# Exploring a minibinder for an archaeal dCTP deaminase

The target is dCTP deaminase from Candidatus Bathyarchaeota archaeon: MILGHVELLKRLQRDLVVNPLDRDQVRENGIDLSIGDQLTIEPKAFALAKTREWVEFPTDLVGLCNLRSTYARKGLLIPPTVVDAGFKGKLVIEIVNLSNQPYTFKQGERFLHLIVAKCQGAKPYSGKYQHQT

We start from this 75-residue minibinder: MSLLEKTLADIKEEIKKMNFNEKLMLSNGAHRTADAVDEAVNSGEASMSDPETRFTYELAVGTIDLVSEAVDAMN

Co-folded model of the target and the binder:
Amino acid sequence: MILGHVELLKRLQRDLVVNPLDRDQVRENGIDLSIGDQLTIEPKAFALAKTREWVEFPTDLVGLCNLRSTYARKGLLIPPTVVDAGFKGKLVIEIVNLSNQPYTFKQGERFLHLIVAKCQGAKPYSGKYQHQT
Amino acid sequence: MSLLEKTLADIKEEIKKMNFNEKLMLSNGAHRTADAVDEAVNSGEASMSDPETRFTYELAVGTIDLVSEAVDAMN
Repeated sequence: MILGHVELLKRLQRDLVVNPLDRDQVRENGIDLSIGDQLTIEPKAFALAKTREWVEFPTDLVGLCNLRSTYARKGLLIPPTVVDAGFKGKLVIEIVNLSNQPYTFKQGERFLHLIVAKCQGAKPYSGKYQHQT
Repeated sequence: MSLLEKTLADIKEEIKKMNFNEKLMLSNGAHRTADAVDEAVNSGEASMSDPETRFTYELAVGTIDLVSEAVDAMN
């Protein structure tokens, strides 16, 4: 079950942490996240983008990451990316530029759409990126 | 007015000064406090018959409710 706007606000007040977060980042069916630092990706190159926001996922929620749709039209892609239940940290996103033009993300640019879903019977995250800054 | 009521009234005024992020963090903290009290009571380490335990719990729940009202009003 994907959390819509009302359920996102309820969980954000309880145990889903996204910090910092402006109200208008909470969309109809997900949360828009921003890039922490300026990043230029050369044509046909790959880069790691770190979110400005720190997240803490409760043990019953998972995240699905997508680039906001405008970036796909510019030839930017990410691999399928999941935020595991219980993960705490900043997100690091692998972005590929398939175009013939460089693309520069400005610091704080909202680039990522995070869909949040309930996960029944999840095993909490215990991997090496826990508390990633 | 009771100490609880006076304290919640003060908290309500402070919530008005908070931005969205600050409201969320306050609510998260209040939930953690309420959950910690629940856990301690369920384990027998604390009791709701203790006035300080009860005050802490009621203050946390009241704060949760006040933040919820304030967040709803921002829409």

The site lies mainly between target Leu9 and Val26, with Glu56 nearby, and mixes hydrophobic side chains, charges and exposed backbone. The binder meets it chiefly with helix 2, assisted by helix 3. Every structure and outcome here is a computational prediction, and none comes from an assay.

## 1. V67S

Binder Val67, in helix 3, grazes target Gln13. Suppose I claim that V67S makes a better binder: do you agree?

The prediction disagrees: binding is far worse than at the start. The mutant has no reliable pose. Perhaps polar serine weakens the packing between the binder's helices.

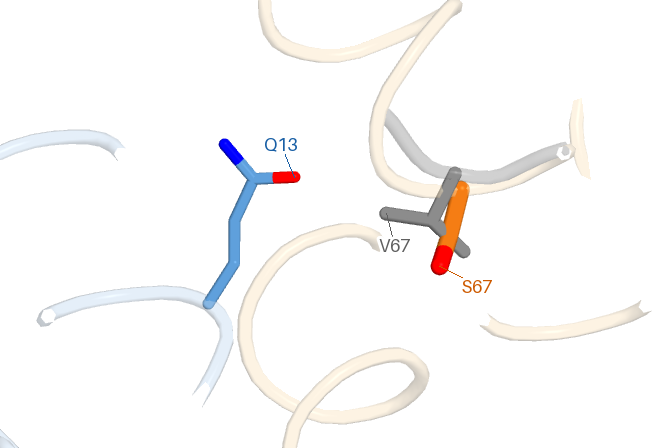
V67S laid onto the earlier design's pose, with the old side chain gray, the new one orange and target Gln13 blue. These views use one predicted model apiece and draw its polar contacts as dashes; the text goes by what most predictions agree on, which may be fewer bonds.

## 2. H31L

Binder His31, in helix 2, rests against target Arg14. What verdict would you give H31L?

Unfavorable: predicted binding goes down. No dependable pose emerges, though leucine may suit arginine less well than a flat ring does.

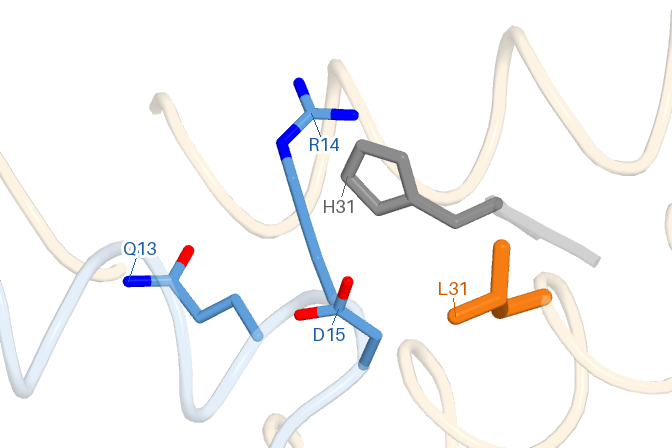
H31L with target Gln13, Arg14 and Asp15.

## 3. N28R

Binder Asn28, in helix 2, hydrogen-bonds to the target backbone at Gln13 and Arg14. Does N28R help, hurt or do neither?

It helps predicted binding greatly, and this mutant becomes the current lead. Arg28 keeps the Gln13 bond, reaches the backbone of target Leu12 and Leu16, and lies against Arg14 and Val17. Its length and hydrogen-bond donors probably suit exposed carbonyls. Target Arg14 also gains a hydrogen bond with binder His31 and a salt bridge with Asp35, while binder Met25, Arg32 and Met74 lose contacts.

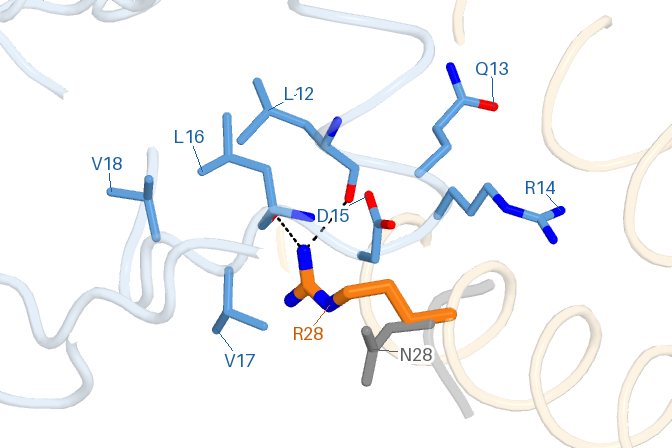
N28R with target residues Leu12 through Val18.

## 4. H31Y

Binder His31 now both touches and hydrogen-bonds to target Arg14. Can H31Y out-bind the current lead?

Yes, it is predicted to, and we carry it forward. Tyr31 gives up the hydrogen bond but covers target Gln13 and Arg14, while binder Asn21 picks up target Pro20. Given leucine's earlier result, a broad aromatic face seems more useful than hydrophobicity alone.

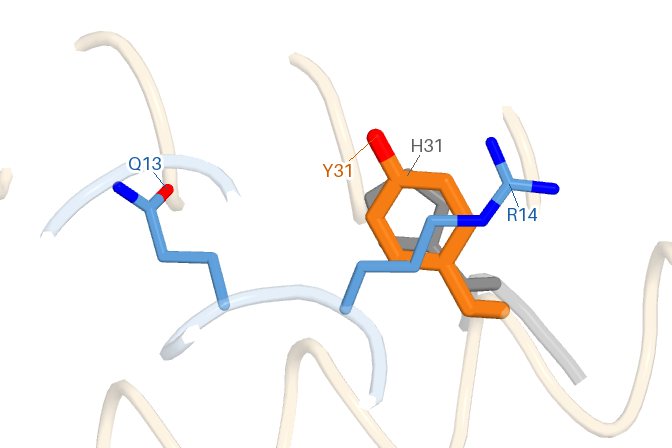
H31Y with target Gln13 and Arg14.

## 5. K23M

Binder Lys23, in helix 2, has no lasting target contact. Does K23M improve binding?

No, predicted binding stays about the same, so lysine remains. Methionine finds no partner on the target either.

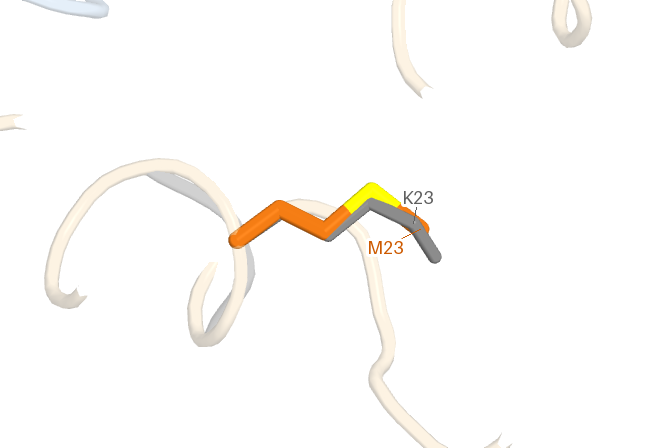
K23M, with no target residue close enough to draw.

## 6. S68A

Binder Ser68, in helix 3, only brushes target Gln13. How might S68A affect recognition?

Modelled recognition looks essentially the same, and we keep serine. Alanine's contact is equally faint, suggesting that the hydroxyl contributes little.

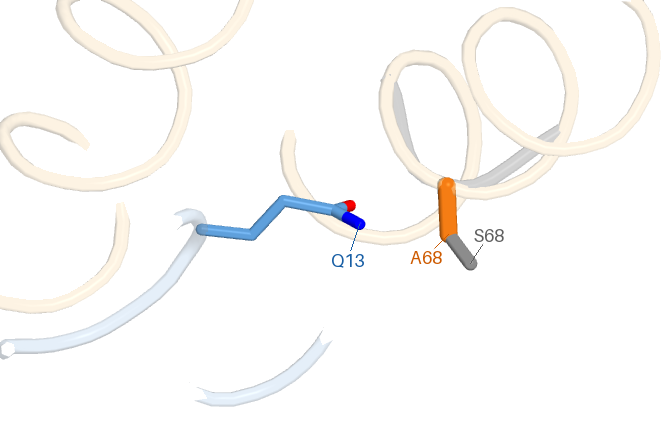
S68A with target Gln13.

## 7. I11T

Binder Ile11 sits in helix 1, away from the target. Would you agree that I11T beats the current lead?

You should disagree: predicted binding is about equal, and isoleucine stays. Threonine likewise remains out of the target's reach.

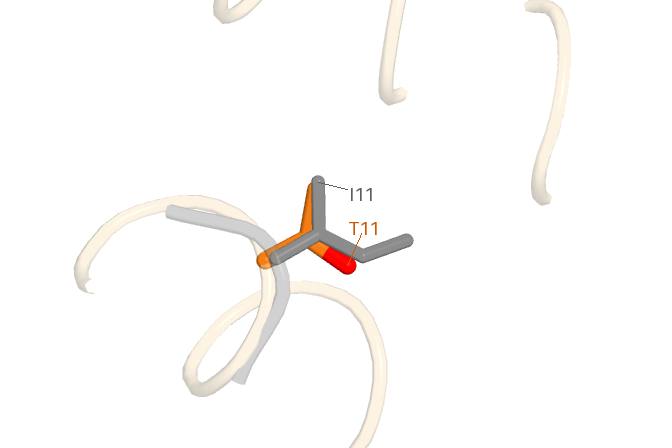
I11T, with no target residue near enough to show.

## 8. T33I

Binder Thr33, in helix 2, makes no persistent target contact. What is your verdict on T33I?

Favorable: computed binding goes up, making this the current lead. Ile33 does not engage the target either, but binder Arg28 now leans on target Gln13, and binder Arg32 regains its salt bridge to Glu56. The effect is presumably indirect, perhaps through firmer packing of helix 2 within the binder.

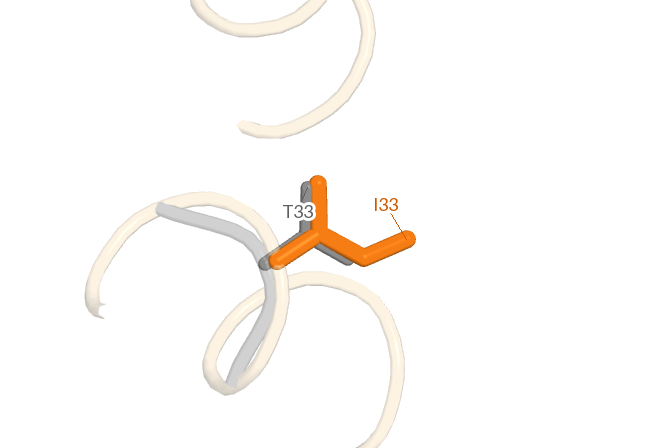
T33I, with no target residue in drawing range.

## 9. R28A

Binder Arg28 bonds to the target backbone at Leu12 and Gln13 and lies along Gln13, Arg14 and Val17. Would you rate R28A helpful, harmful or neutral?

Very harmful to predicted binding, so arginine stays. Alanine retains only the bond between backbones at Gln13, and binder Asp35 loses its bridge to Arg14. A methyl group apparently cannot span this surface.

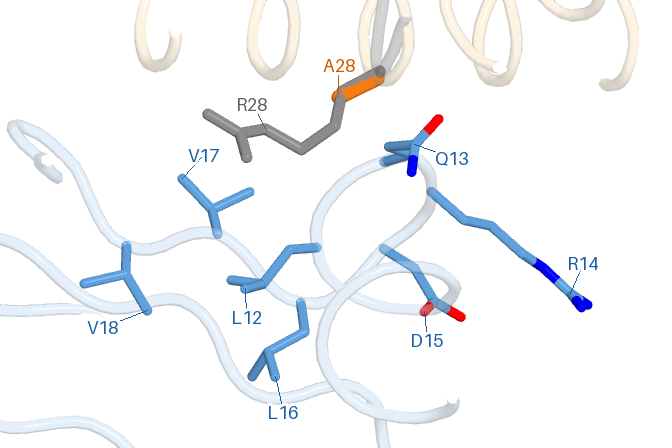
R28A with target residues Leu12 through Val18.

## 10. F20K

Binder Phe20, in helix 2, nestles among target Leu9, Leu21, Asp22, Arg23 and Val26. Can F20K out-bind the current lead?

No, it is predicted to fall far short. Lys20 holds no stable contact, and the binder adopts a different pose. A charge probably suits this partly hydrophobic patch poorly.

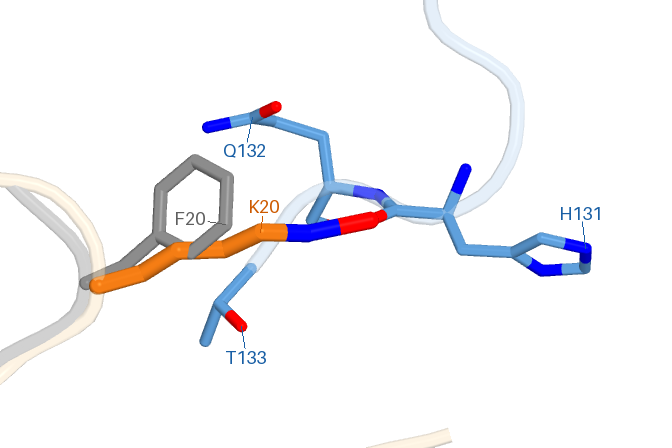
F20K, with the earlier binder laid onto the mutant's pose and target His131, Gln132 and Thr133 drawn.

## 11. F20M

Binder Phe20 still occupies that patch around target Leu9 and Leu21. Does F20M make it bind better?

No, modelled binding is much worse. Met20 touches only target Arg23, and binder Arg28 stops leaning on Gln13. A flexible hydrophobic chain seems unable to replace the ring.

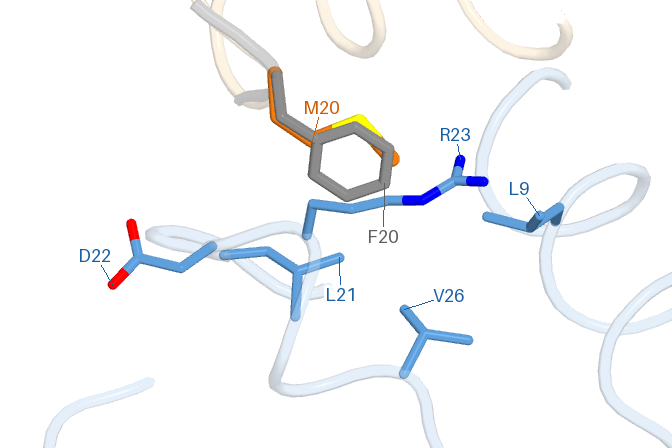
F20M with target Leu9, Leu21, Asp22, Arg23 and Val26.

## 12. N42D

Binder Asn42 lies in helix 2, beyond the interface. What do you suppose N42D does to recognition?

Predicted recognition is essentially unchanged, so asparagine stays. The added charge finds no target partner.

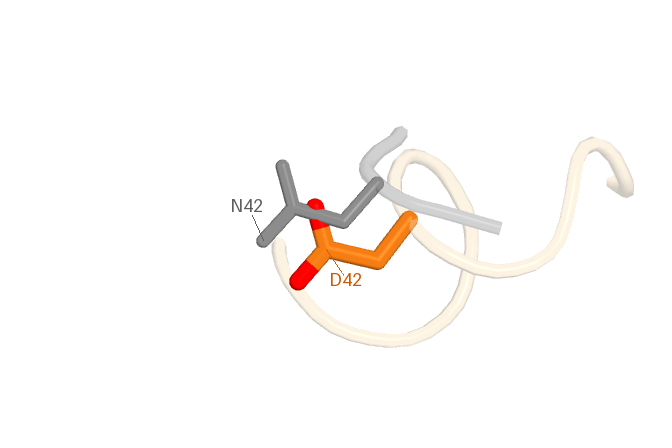
N42D, with no target residue close enough to appear.

## 13. N21Y

Binder Asn21, in helix 2, touches target Pro20 and hydrogen-bonds to Asn19 and the Leu21 backbone. If I call N21Y the better binder, do you agree?

The prediction says otherwise: it binds worse. Tyr21 rests on target Asn19 and Pro20 but loses both hydrogen bonds, the likely cost. Binder Arg28 gains a bond to Asn19, while the bridge to target Glu56 disappears.

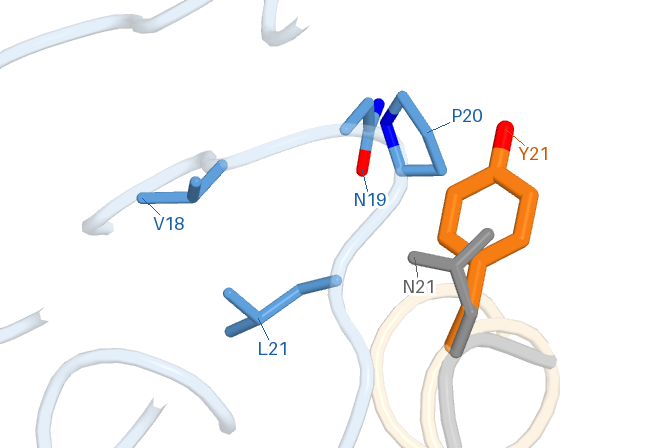
N21Y with target Val18, Asn19, Pro20 and Leu21.

## 14. L24F

Binder Leu24, in helix 2, fits against target Leu12 and Gln13. What verdict does L24F deserve?

Strongly unfavorable: predicted binding drops sharply. Phe24 additionally reaches target Leu9 and Leu21, but binder Phe20 loses Leu9, Asn21 loses Pro20, and Arg32 loses Glu56. The larger side chain may gain its contacts by displacing its neighbors.

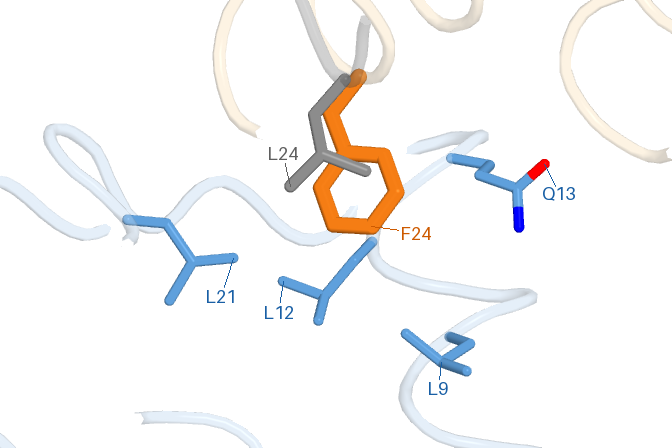
L24F with target Leu9, Leu12, Gln13 and Leu21.

## 15. F20Y

Return to binder Phe20, which touches target Leu9, Val26 and Leu21 through Arg23. Does F20Y help, hurt or change nothing?

It hurts predicted binding badly. The pose shifts and Tyr20 loses Leu9 and Val26. Binder Arg28's packing against Gln13 and Arg32's salt bridge also go. The hydrophobic part of the patch probably cannot accommodate a hydroxyl.

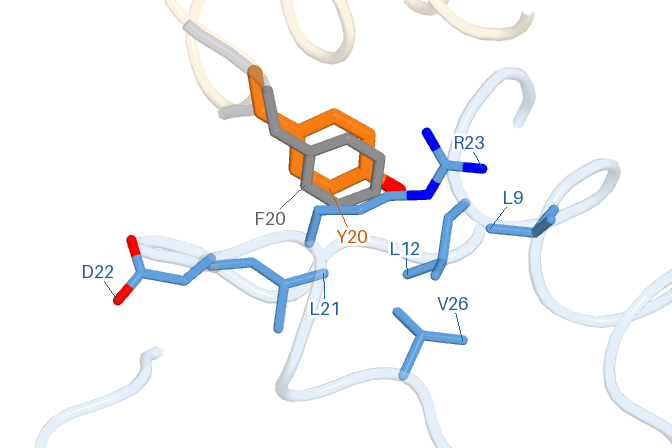
F20Y with target Leu9, Leu12, Leu21, Asp22, Arg23 and Val26.

## 16. D35S

Binder Asp35, in helix 2, forms a salt bridge with target Arg14. Can D35S outdo the current lead?

No, its computed binding falls short. Serine, presumably too short and lacking the charge, lets go of Arg14. Binder Tyr31 also loses Gln13, and Arg32 loses Glu56.

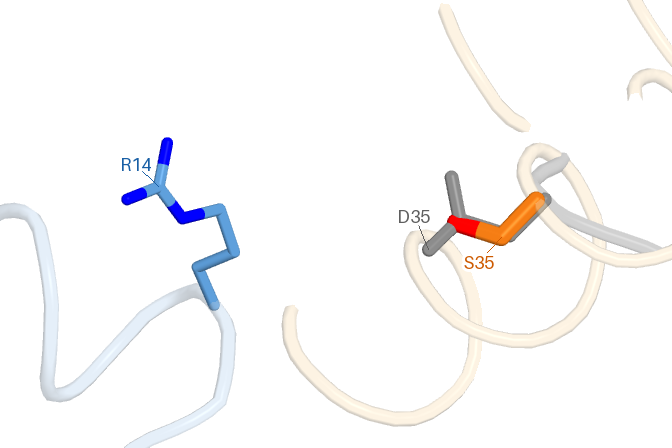
D35S with target Arg14.

## 17. R28K

Binder Arg28 still grips the target backbone at Leu12 and Gln13, alongside Arg14 and Val17. Does R28K strengthen binding?

No, predicted binding is far worse. Lysine bonds to the backbone of Leu12, Gln13 and Leu16 and still touches Arg14 and Val17. Binder Val71 gains target Leu9, while the Glu56 bridge is lost. These contacts do not explain so large a drop, though arginine's flat guanidinium group may matter beyond its charge.

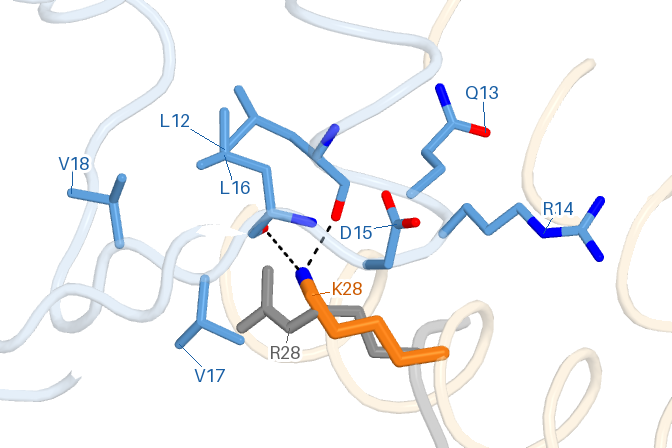
R28K with target residues Leu12 through Val18.

## 18. V71Q

Binder Val71, in helix 3, sits against target Gln13. How would you expect V71Q to affect recognition?

Modelled recognition suffers, so valine stays. Gln71 trades that contact for a hydrogen bond to target Arg23, and binder Arg28 adds packing against Leu12. A bond that competes with water may not repay the lost valine contact.

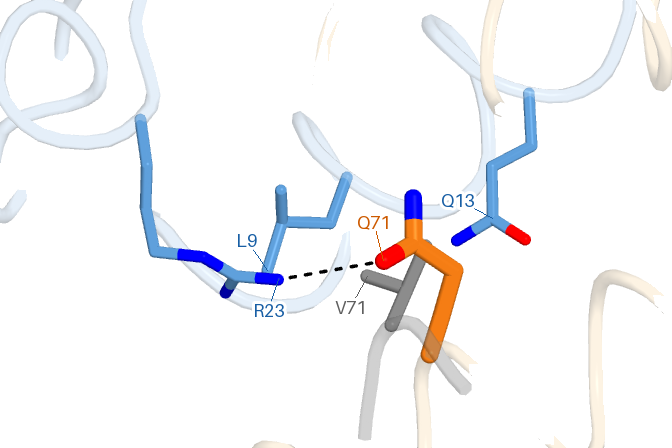
V71Q with target Leu9, Gln13 and Arg23.

## What does this target want?

The best design combines N28R, H31Y and T33I. Its interface is confidently modelled, and it is predicted to bind far better than the start: MSLLEKTLADIKEEIKKMNFNEKLMLSRGAYRIADAVDEAVNSGEASMSDPETRFTYELAVGTIDLVSEAVDAMN

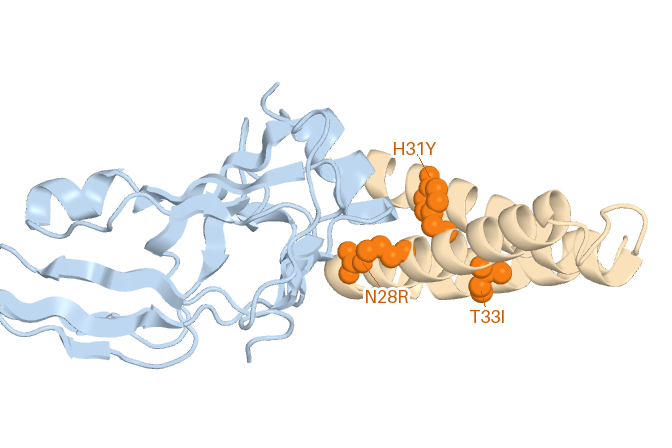
The final complex, with the target pale blue, the binder pale orange and the side chains changed from the start as orange spheres.

The predictions favor a binder whose helix 2 carries two anchors: Phe20 against the patch around target Leu9, Leu21 and Val26, and Arg28 along the backbone near Leu12. Around them, they favor a small hydrogen-bonding Asn21, a moderately sized Leu24, and an aromatic Tyr31 and acidic Asp35 for target Arg14. Binder Ser27 bonds to the Gln13 backbone and Arg32 pairs with Glu56, although neither is varied here.

In supporting positions, the predictions prefer hydrophobic Ile33, Val67 and Val71 to the polar alternatives tried, while the substitutions at binder positions 11, 23, 42 and 68 matter little. They argue against bulky rings at 21 and 24, leucine at 31, removing the charge at 35, and replacing either anchor, even with a close chemical relative.